Engineer: The target is an ArsR/SmtB family transcription factor from Fructobacillus, possibly just one domain of it: MDKVTRAELVQLFKILASEKRLAILDKLSNRAYTVNELGEELQIEQSVLSHQLRRLRDEQVVQIEKTGRQVHYMLKDEHLSDLLDSAMDHGKHVTRQPI

The starting antibody Fv, with its heavy chain (HC) and light chain (LC) each numbered sequentially, is: VH: DVQLQESGPSLVKPSQTLSLTCSVTGDSGTSEFWSWIRKFPGNRLEYMGYVWNDGSTAYNPSLKSRISITRDTSKNQYYLDLNSVTTEDTATYYCANSNGDYWGQGTLVTVSA VL: DIVLTQSPATLSVTPGNSVSLSCRASQSVSIFLHWYQQKSHESPRLLIKYATTLSSGIPSRFRGRGRGTRFRLSINSVETEDFGMYFCQQFYTEHYTFGGGTKLEIK

Predicted starting complex, target first:
Amino acid sequence: MDKVTRAELVQLFKILASEKRLAILDKLSNRAYTVNELGEELQIEQSVLSHQLRRLRDEQVVQIEKTGRQVHYMLKDEHLSDLLDSAMDHGKHVTRQPI
Amino acid sequence: DVQLQESGPSLVKPSQTLSLTCSVTGDSGTSEFWSWIRKFPGNRLEYMGYVWNDGSTAYNPSLKSRISITRDTSKNQYYLDLNSVTTEDTATYYCANSNGDYWGQGTLVTVSA
Amino acid sequence: DIVLTQSPATLSVTPGNSVSLSCRASQSVSIFLHWYQQKSHESPRLLIKYATTLSSGIPSRFRGRGRGTRFRLSINSVETEDFGMYFCQQFYTEHYTFGGGTKLEIK
């Protein structure tokens, strides 16, 4: 792994290291959402949620697409979707195993 | 969960205005707008238009001269007015939420002399 | 207007067999397409949202796929409760439109 790729991965994992951002990304791994939908399903106040979504967009983890006046948020690409699916599957295995 | 129910006349004469009410109960949650859709004899669906929570509207261009969709937030109701009806407006009329998750039962409106 | 063309208009199938329904858009609608089922005397039921996502409570034998102008709804091992009308609907523009529908009927 070259130095540039390693630096980009470190930045990616720093962005992902947040309970709120992981909850948002879990929803987006399933489909596109509007801010209102995410706020209602995650019980996050819309101004807080908008700030988190802006961070994710600025770091190219999510993207938007508009339909008329609605703005839909989605994962940037399928590589991120695959990564998140694998990480969540691993997390489920850890939490389901008795200690 | 949200529940929707259409109400209004089942028979309207040509040239009159068709007026329907959609009553909304329960938690409207993520709904951003409220829609009117109709199904013609022969199983063709037409999206007529919708009203956003702020009262602004979007209408099917083919109906734009005849349609009005409005809301009363104090009653949790929204309304369809369709002017100058003809027999071609005979259909089952539905109201629905923005995501399409919840629909009313539908109400058959016949336009006949 | 974005025209949605569904084919076939009618599809006859024996329960237990699998089917695939087509929806073609006159221009790209990206992923902004829903599939509805409507049985006789019932309101439409949302099956698939955003082209591929199963709506809550919809059996996994239903699968949506496609993006842009070509979309398909697949039903693996058709059951007797699946017979009825199927519609695609785009919400890419503010003027939402439905396809003409596919009638799924028993062979």

Analyst: Every structure and binding effect here is computed, not measured.

Engineer: The first step pairs HC E32Q with LC Y92R. What happens?

Analyst: Predicted binding is stronger, and this becomes the parent. In CDR-L3, LC Y92 only grazes the target, whereas arginine forms a salt bridge with target E65 and a hydrogen bond to the K66 backbone. In CDR-H1, HC Q32 still rests against target N36 but loses glutamate's hydrogen bond to T34. The arginine is the likelier source of the gain, though it is not tested alone.

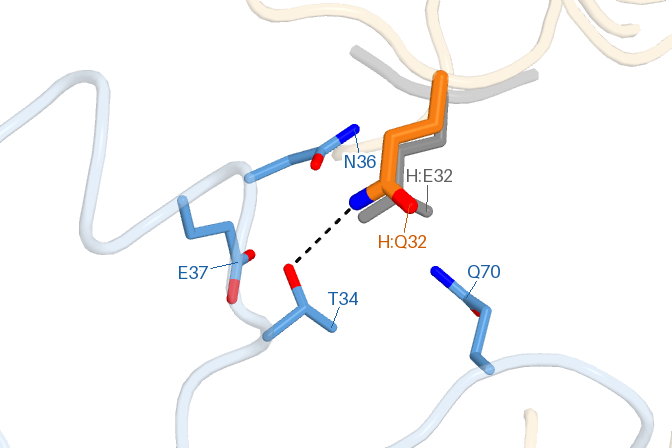
HC E32Q near target T34, N36, E37 and Q70, with the old side chain gray, the new one orange and target residues blue. Throughout, dashed lines are the polar contacts of just the one model drawn; the text goes by what most predictions agree on, which may be fewer bonds.

Engineer: What about LC F91Y, also in CDR-L3?

Analyst: It ranks far worse, so the parent stays. The phenylalanine brushes target T67 and H72, and with tyrosine the complex cannot be modelled with confidence. There may be no room for the hydroxyl, but the contacts do not settle that.

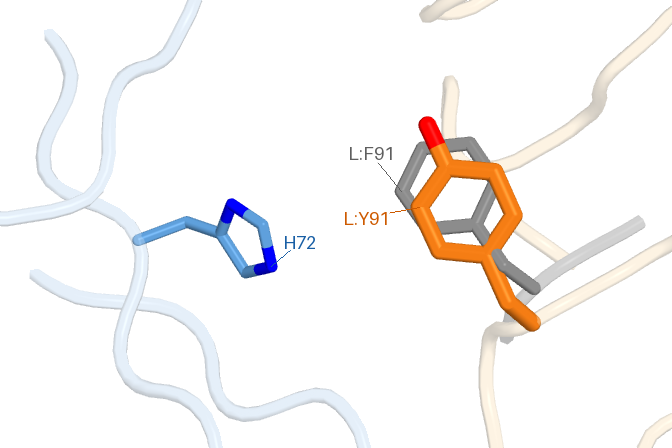
LC F91Y beside target H72.

Engineer: And HC Q32E, HC N53S and LC R92Y together?

Analyst: That is a predicted loss, and none is kept. HC E32 hydrogen bonds to target T34 and Q70, while HC position 53 has no stable contact either way. LC Y92 gives up the arginine's bonds to target E65 and K66, which plausibly outweighs what the glutamate recovers.

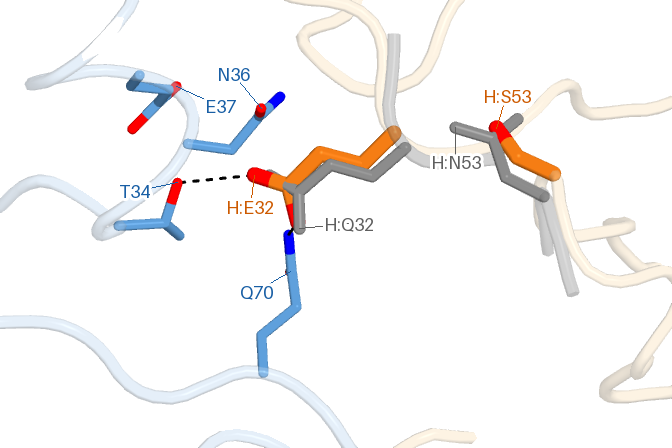
HC Q32E and HC N53S, with target T34, N36, E37 and Q70.

Engineer: Suppose HC Q32E comes with HC G29A and LC Y96H instead?

Analyst: This ranks better and is the new parent. HC E32 again bonds to target T34 and Q70, now with LC R92 retained. Where glycine made no lasting contact, HC A29 lies against target E40 and bonds through its backbone to N36, perhaps steadying CDR-H1 on that helix. HC N99 also picks up a hydrogen bond to target E37. LC position 96 loses its light touch on target Q70, and LC E94 its contact with G68. No single change can take the credit.

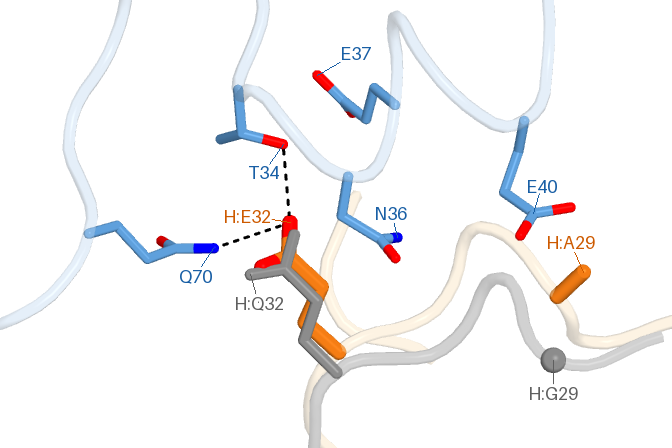
HC Q32E and HC G29A, with target T34, N36, E37, E40 and Q70.

Engineer: How does LC Y50E fare in CDR-L2?

Analyst: Predicted binding is weaker, so tyrosine stays. Its ring lies against target R31, A32 and H72, and it also hydrogen bonds to H72. Glutamate keeps only the hydrogen bond. The pose shifts, and despite some new contacts elsewhere, HC A29 and T30 lose their hold on target E40. The ring's broad surface seems to help seat the antibody.

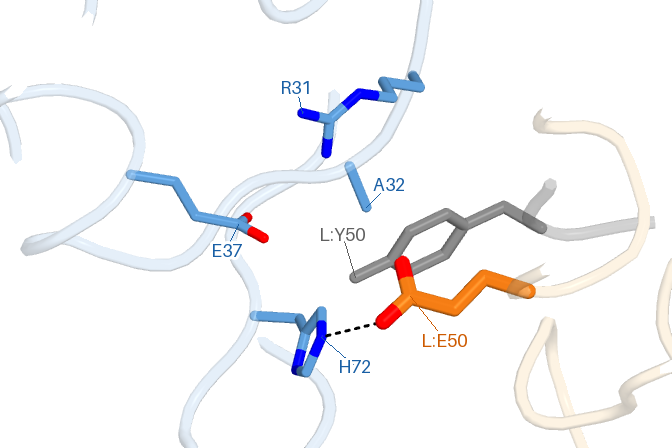
LC Y50E among target R31, A32, E37 and H72.

Engineer: What do HC F33L, HC D54E and LC I31V do as a set?

Analyst: They rank worse and are dropped. HC E54 preserves the aspartate's salt bridge with target R69, but HC L33 loses a faint contact with Q70. LC V31, a carbon shorter than isoleucine, hardly reaches target M74. Thinner hydrophobic contact may explain the loss, even though LC E94 regains target G68.

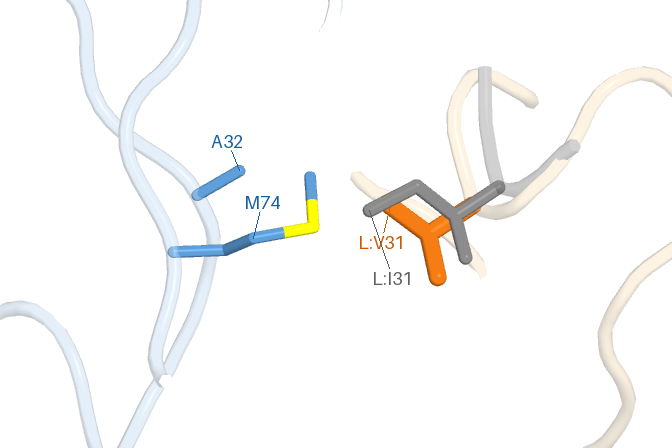
LC I31V near target A32 and M74.

Engineer: And LC T53D by itself?

Analyst: The predicted loss is large, and the parent stands. This CDR-L2 threonine bonds to the backbone of target N30 and leans on R31. Aspartate might seem a good partner for that arginine, yet it leaves no reliable pose. The cost of stripping water from a charged group at such close quarters is one possible reason.

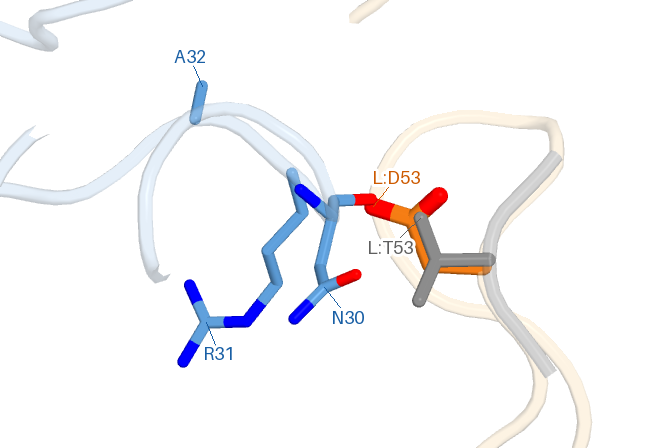
LC T53D by target N30, R31 and A32.

Engineer: What comes of HC S56D, LC F32Q and LC T53E?

Analyst: The combination ranks far worse and is discarded. In the parent, HC S56 hydrogen bonds to target R69, and LC F32 covers target E65, T67 and H72 on the strands. The variant docks differently: HC D56 meets target H51, LC Q32 bonds to target D58 and E59, and LC E53 has no stable partner. These contacts replace the original arrangement, and the blame cannot be divided among the changes.

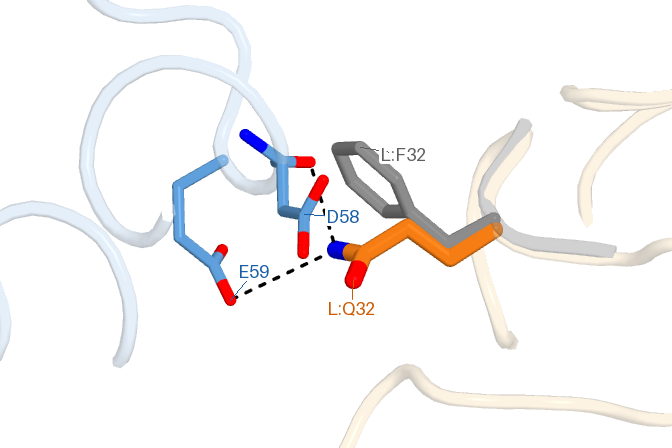
LC F32Q with target D58 and E59, the old binder overlaid on the new pose.

Engineer: What is the effect of LC T52K in CDR-L2?

Analyst: It gives a predicted gain and is carried forward. Neither threonine nor lysine is in steady contact with the target, so the contacts do not explain it.

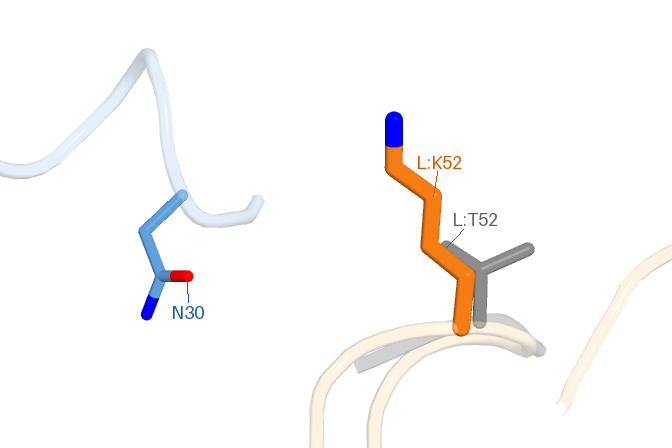
LC T52K, with target N30.

Engineer: How about HC S56G, LC Y50T and LC E94P?

Analyst: Predicted binding is much weaker, so the parent is unchanged. No trustworthy pose emerges. The changes remove the HC S56 hydroxyl that bonds to target R69, the LC Y50 ring over target R31, A32 and H72, and LC E94, which in this parent touches target G68 and forms a salt bridge with R69. Any of these could matter.

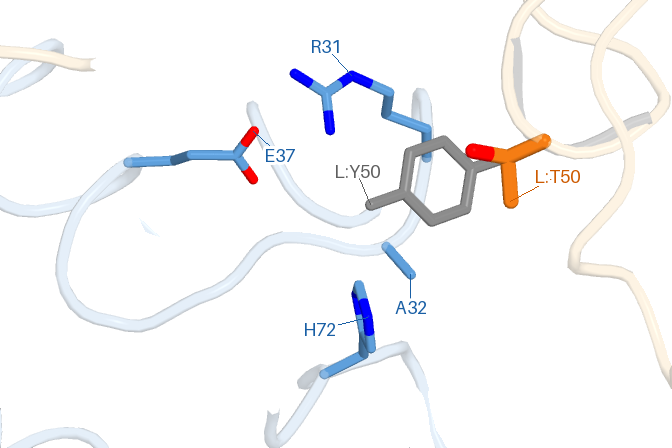
LC Y50T with target R31, A32, E37 and H72, the variant overlaid on the parent's pose.

Engineer: And LC F32W with LC Y50R?

Analyst: The pair ranks far worse and is set aside, again without a dependable pose. Both original rings lie against target H72. Tryptophan may be too bulky there, and arginine would put a positive charge beside target R31, but both reasons are inferences.

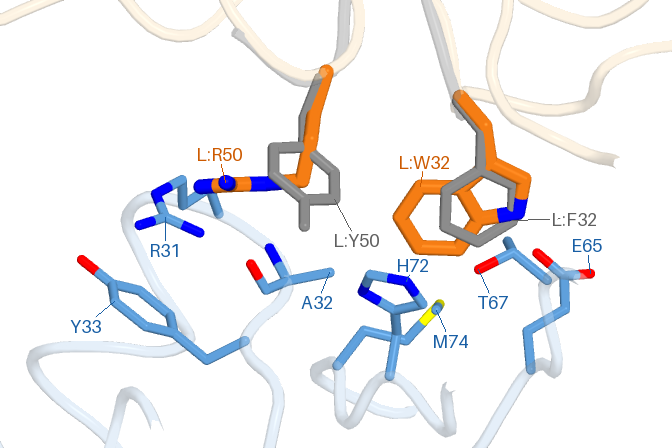
LC Y50R and LC F32W with target R31, A32, Y33, E65, T67, H72 and M74, the variant overlaid on the parent's pose.

Engineer: What does LC F32Y do alone?

Analyst: It brings a large predicted loss, so phenylalanine remains. Tyrosine still covers target E65, T67 and H72 and even adds a hydrogen bond to E65, while the neighbouring LC I31 loses target M74. The hydroxyl may nudge CDR-L1 out of place, though the contacts hardly account for so large a drop.

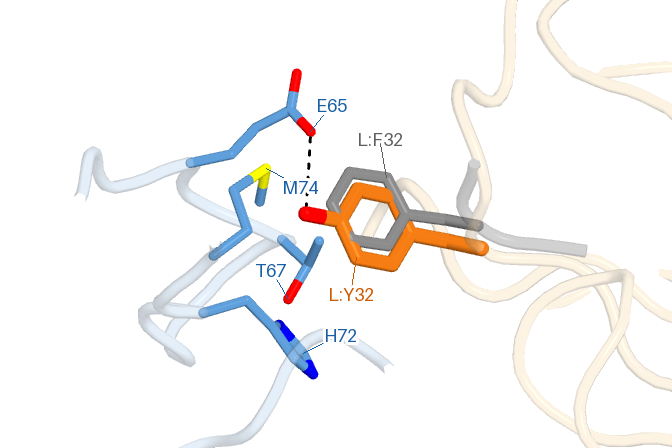
LC F32Y against target E65, T67, H72 and M74.

Engineer: Where do HC E32N and LC K49Y lead?

Analyst: To a far worse rank, and neither is kept. Both remove a charge near a like charge: HC E32 is close to target E37, and the framework residue LC K49 is close to target R31, which the new tyrosine rests against. But the shorter asparagine bonds to target N36 in place of T34 and Q70. Losing that reach may cost more than the reduced repulsion is worth, though the tyrosine could also be responsible.

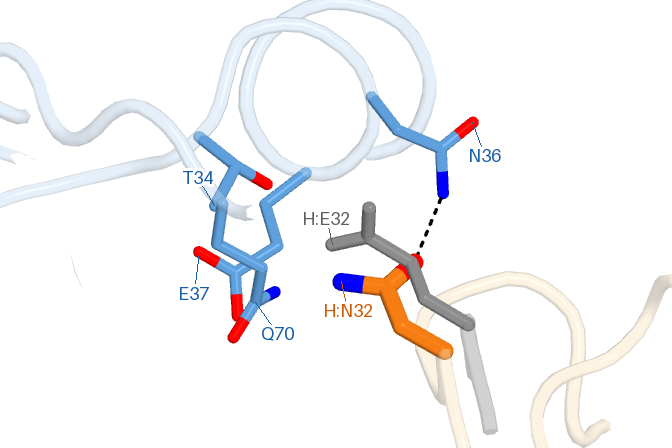
HC E32N with target T34, N36, E37 and Q70.

Engineer: What about HC S56A with LC F32M?

Analyst: Predicted binding is much weaker, and the parent holds. HC A56 cannot make the serine's hydrogen bond and only skims target R69. LC M32 touches the same target residues as phenylalanine, and LC K49 gains contact with target R31. The missing hydroxyl could be the cause, or a flexible chain may fill the space less well than a flat ring.

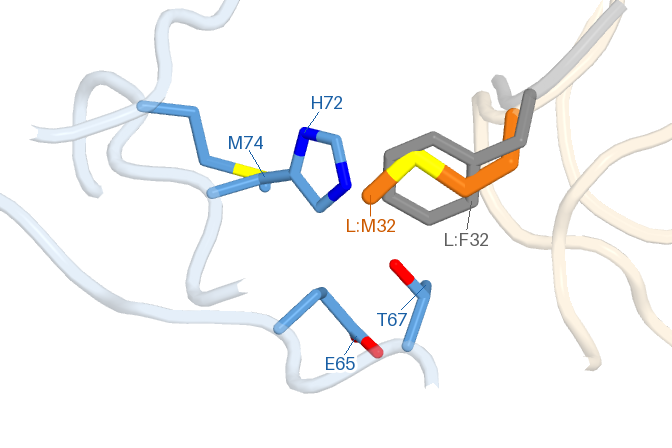
LC F32M over target E65, T67, H72 and M74.

Engineer: And HC F33Y, HC N99L and LC T53A?

Analyst: These rank better, and all are kept. HC Y33 grazes target Q70 as phenylalanine did. In CDR-H3, HC L99 trades a hydrogen bond to target E37 for glancing contact with R31 and E37. LC A53 loses its bond to the target N30 backbone but nestles against N30 and R31, and LC K49 also settles against R31. Those lost bonds appear dispensable in this combination, though the source of the gain is unclear.

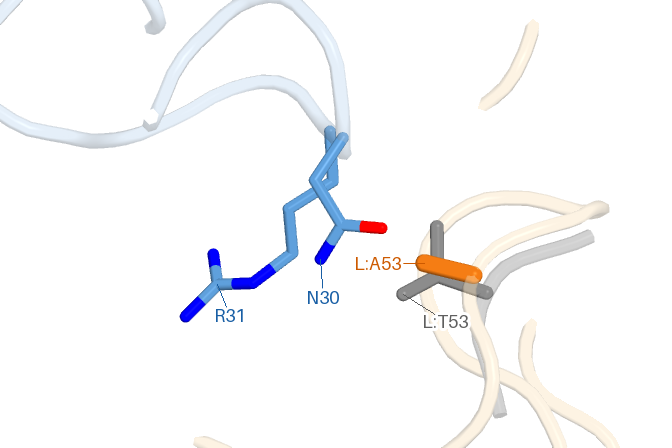
LC T53A beside target N30 and R31.

Engineer: Which design is best overall?

Analyst: That one, which ranks far better than the start and has a confidently predicted interface. It carries HC G29A, F33Y and N99L, and LC T52K, T53A, Y92R and Y96H: VH: DVQLQESGPSLVKPSQTLSLTCSVTGDSATSEYWSWIRKFPGNRLEYMGYVWNDGSTAYNPSLKSRISITRDTSKNQYYLDLNSVTTEDTATYYCANSLGDYWGQGTLVTVSA VL: DIVLTQSPATLSVTPGNSVSLSCRASQSVSIFLHWYQQKSHESPRLLIKYAKALSSGIPSRFRGRGRGTRFRLSINSVETEDFGMYFCQQFRTEHHTFGGGTKLEIK

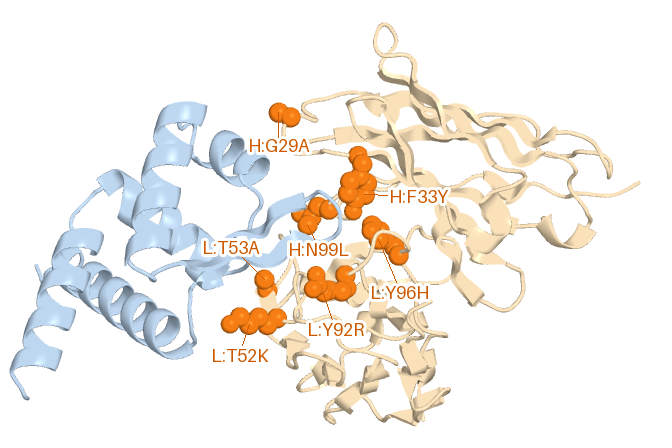
The whole final complex, with the target pale blue, the binder pale orange and side chains that differ from the start as orange spheres.

Engineer: So what does this target want from a binder?

Analyst: On the light chain, the predictions favor aromatic rings around target H72, specifically LC F32 and LC Y50, with the hydrophobic LC I31 reaching target M74. They favor arginine at LC 92 for target E65 and the K66 backbone, and a small, uncharged side chain at LC 53 against target N30 and R31. Lysine at LC 52 is preferred for no visible reason.

On the heavy chain, the favored designs set A29 and T30 against target N36 and E40, and E32 within hydrogen bonding reach of target T34 and Q70. Target R69 is held by the ring of HC W52, the negative charge of HC D54 and the hydroxyl of HC S56, although none is varied alone.

The predictions argue against tyrosine at LC 32 or 91, an acid at LC 53, and giving up the ring at LC 50. An added hydrogen bond or an opposite charge nearby is not enough: the favored designs also preserve the close fit around target H72.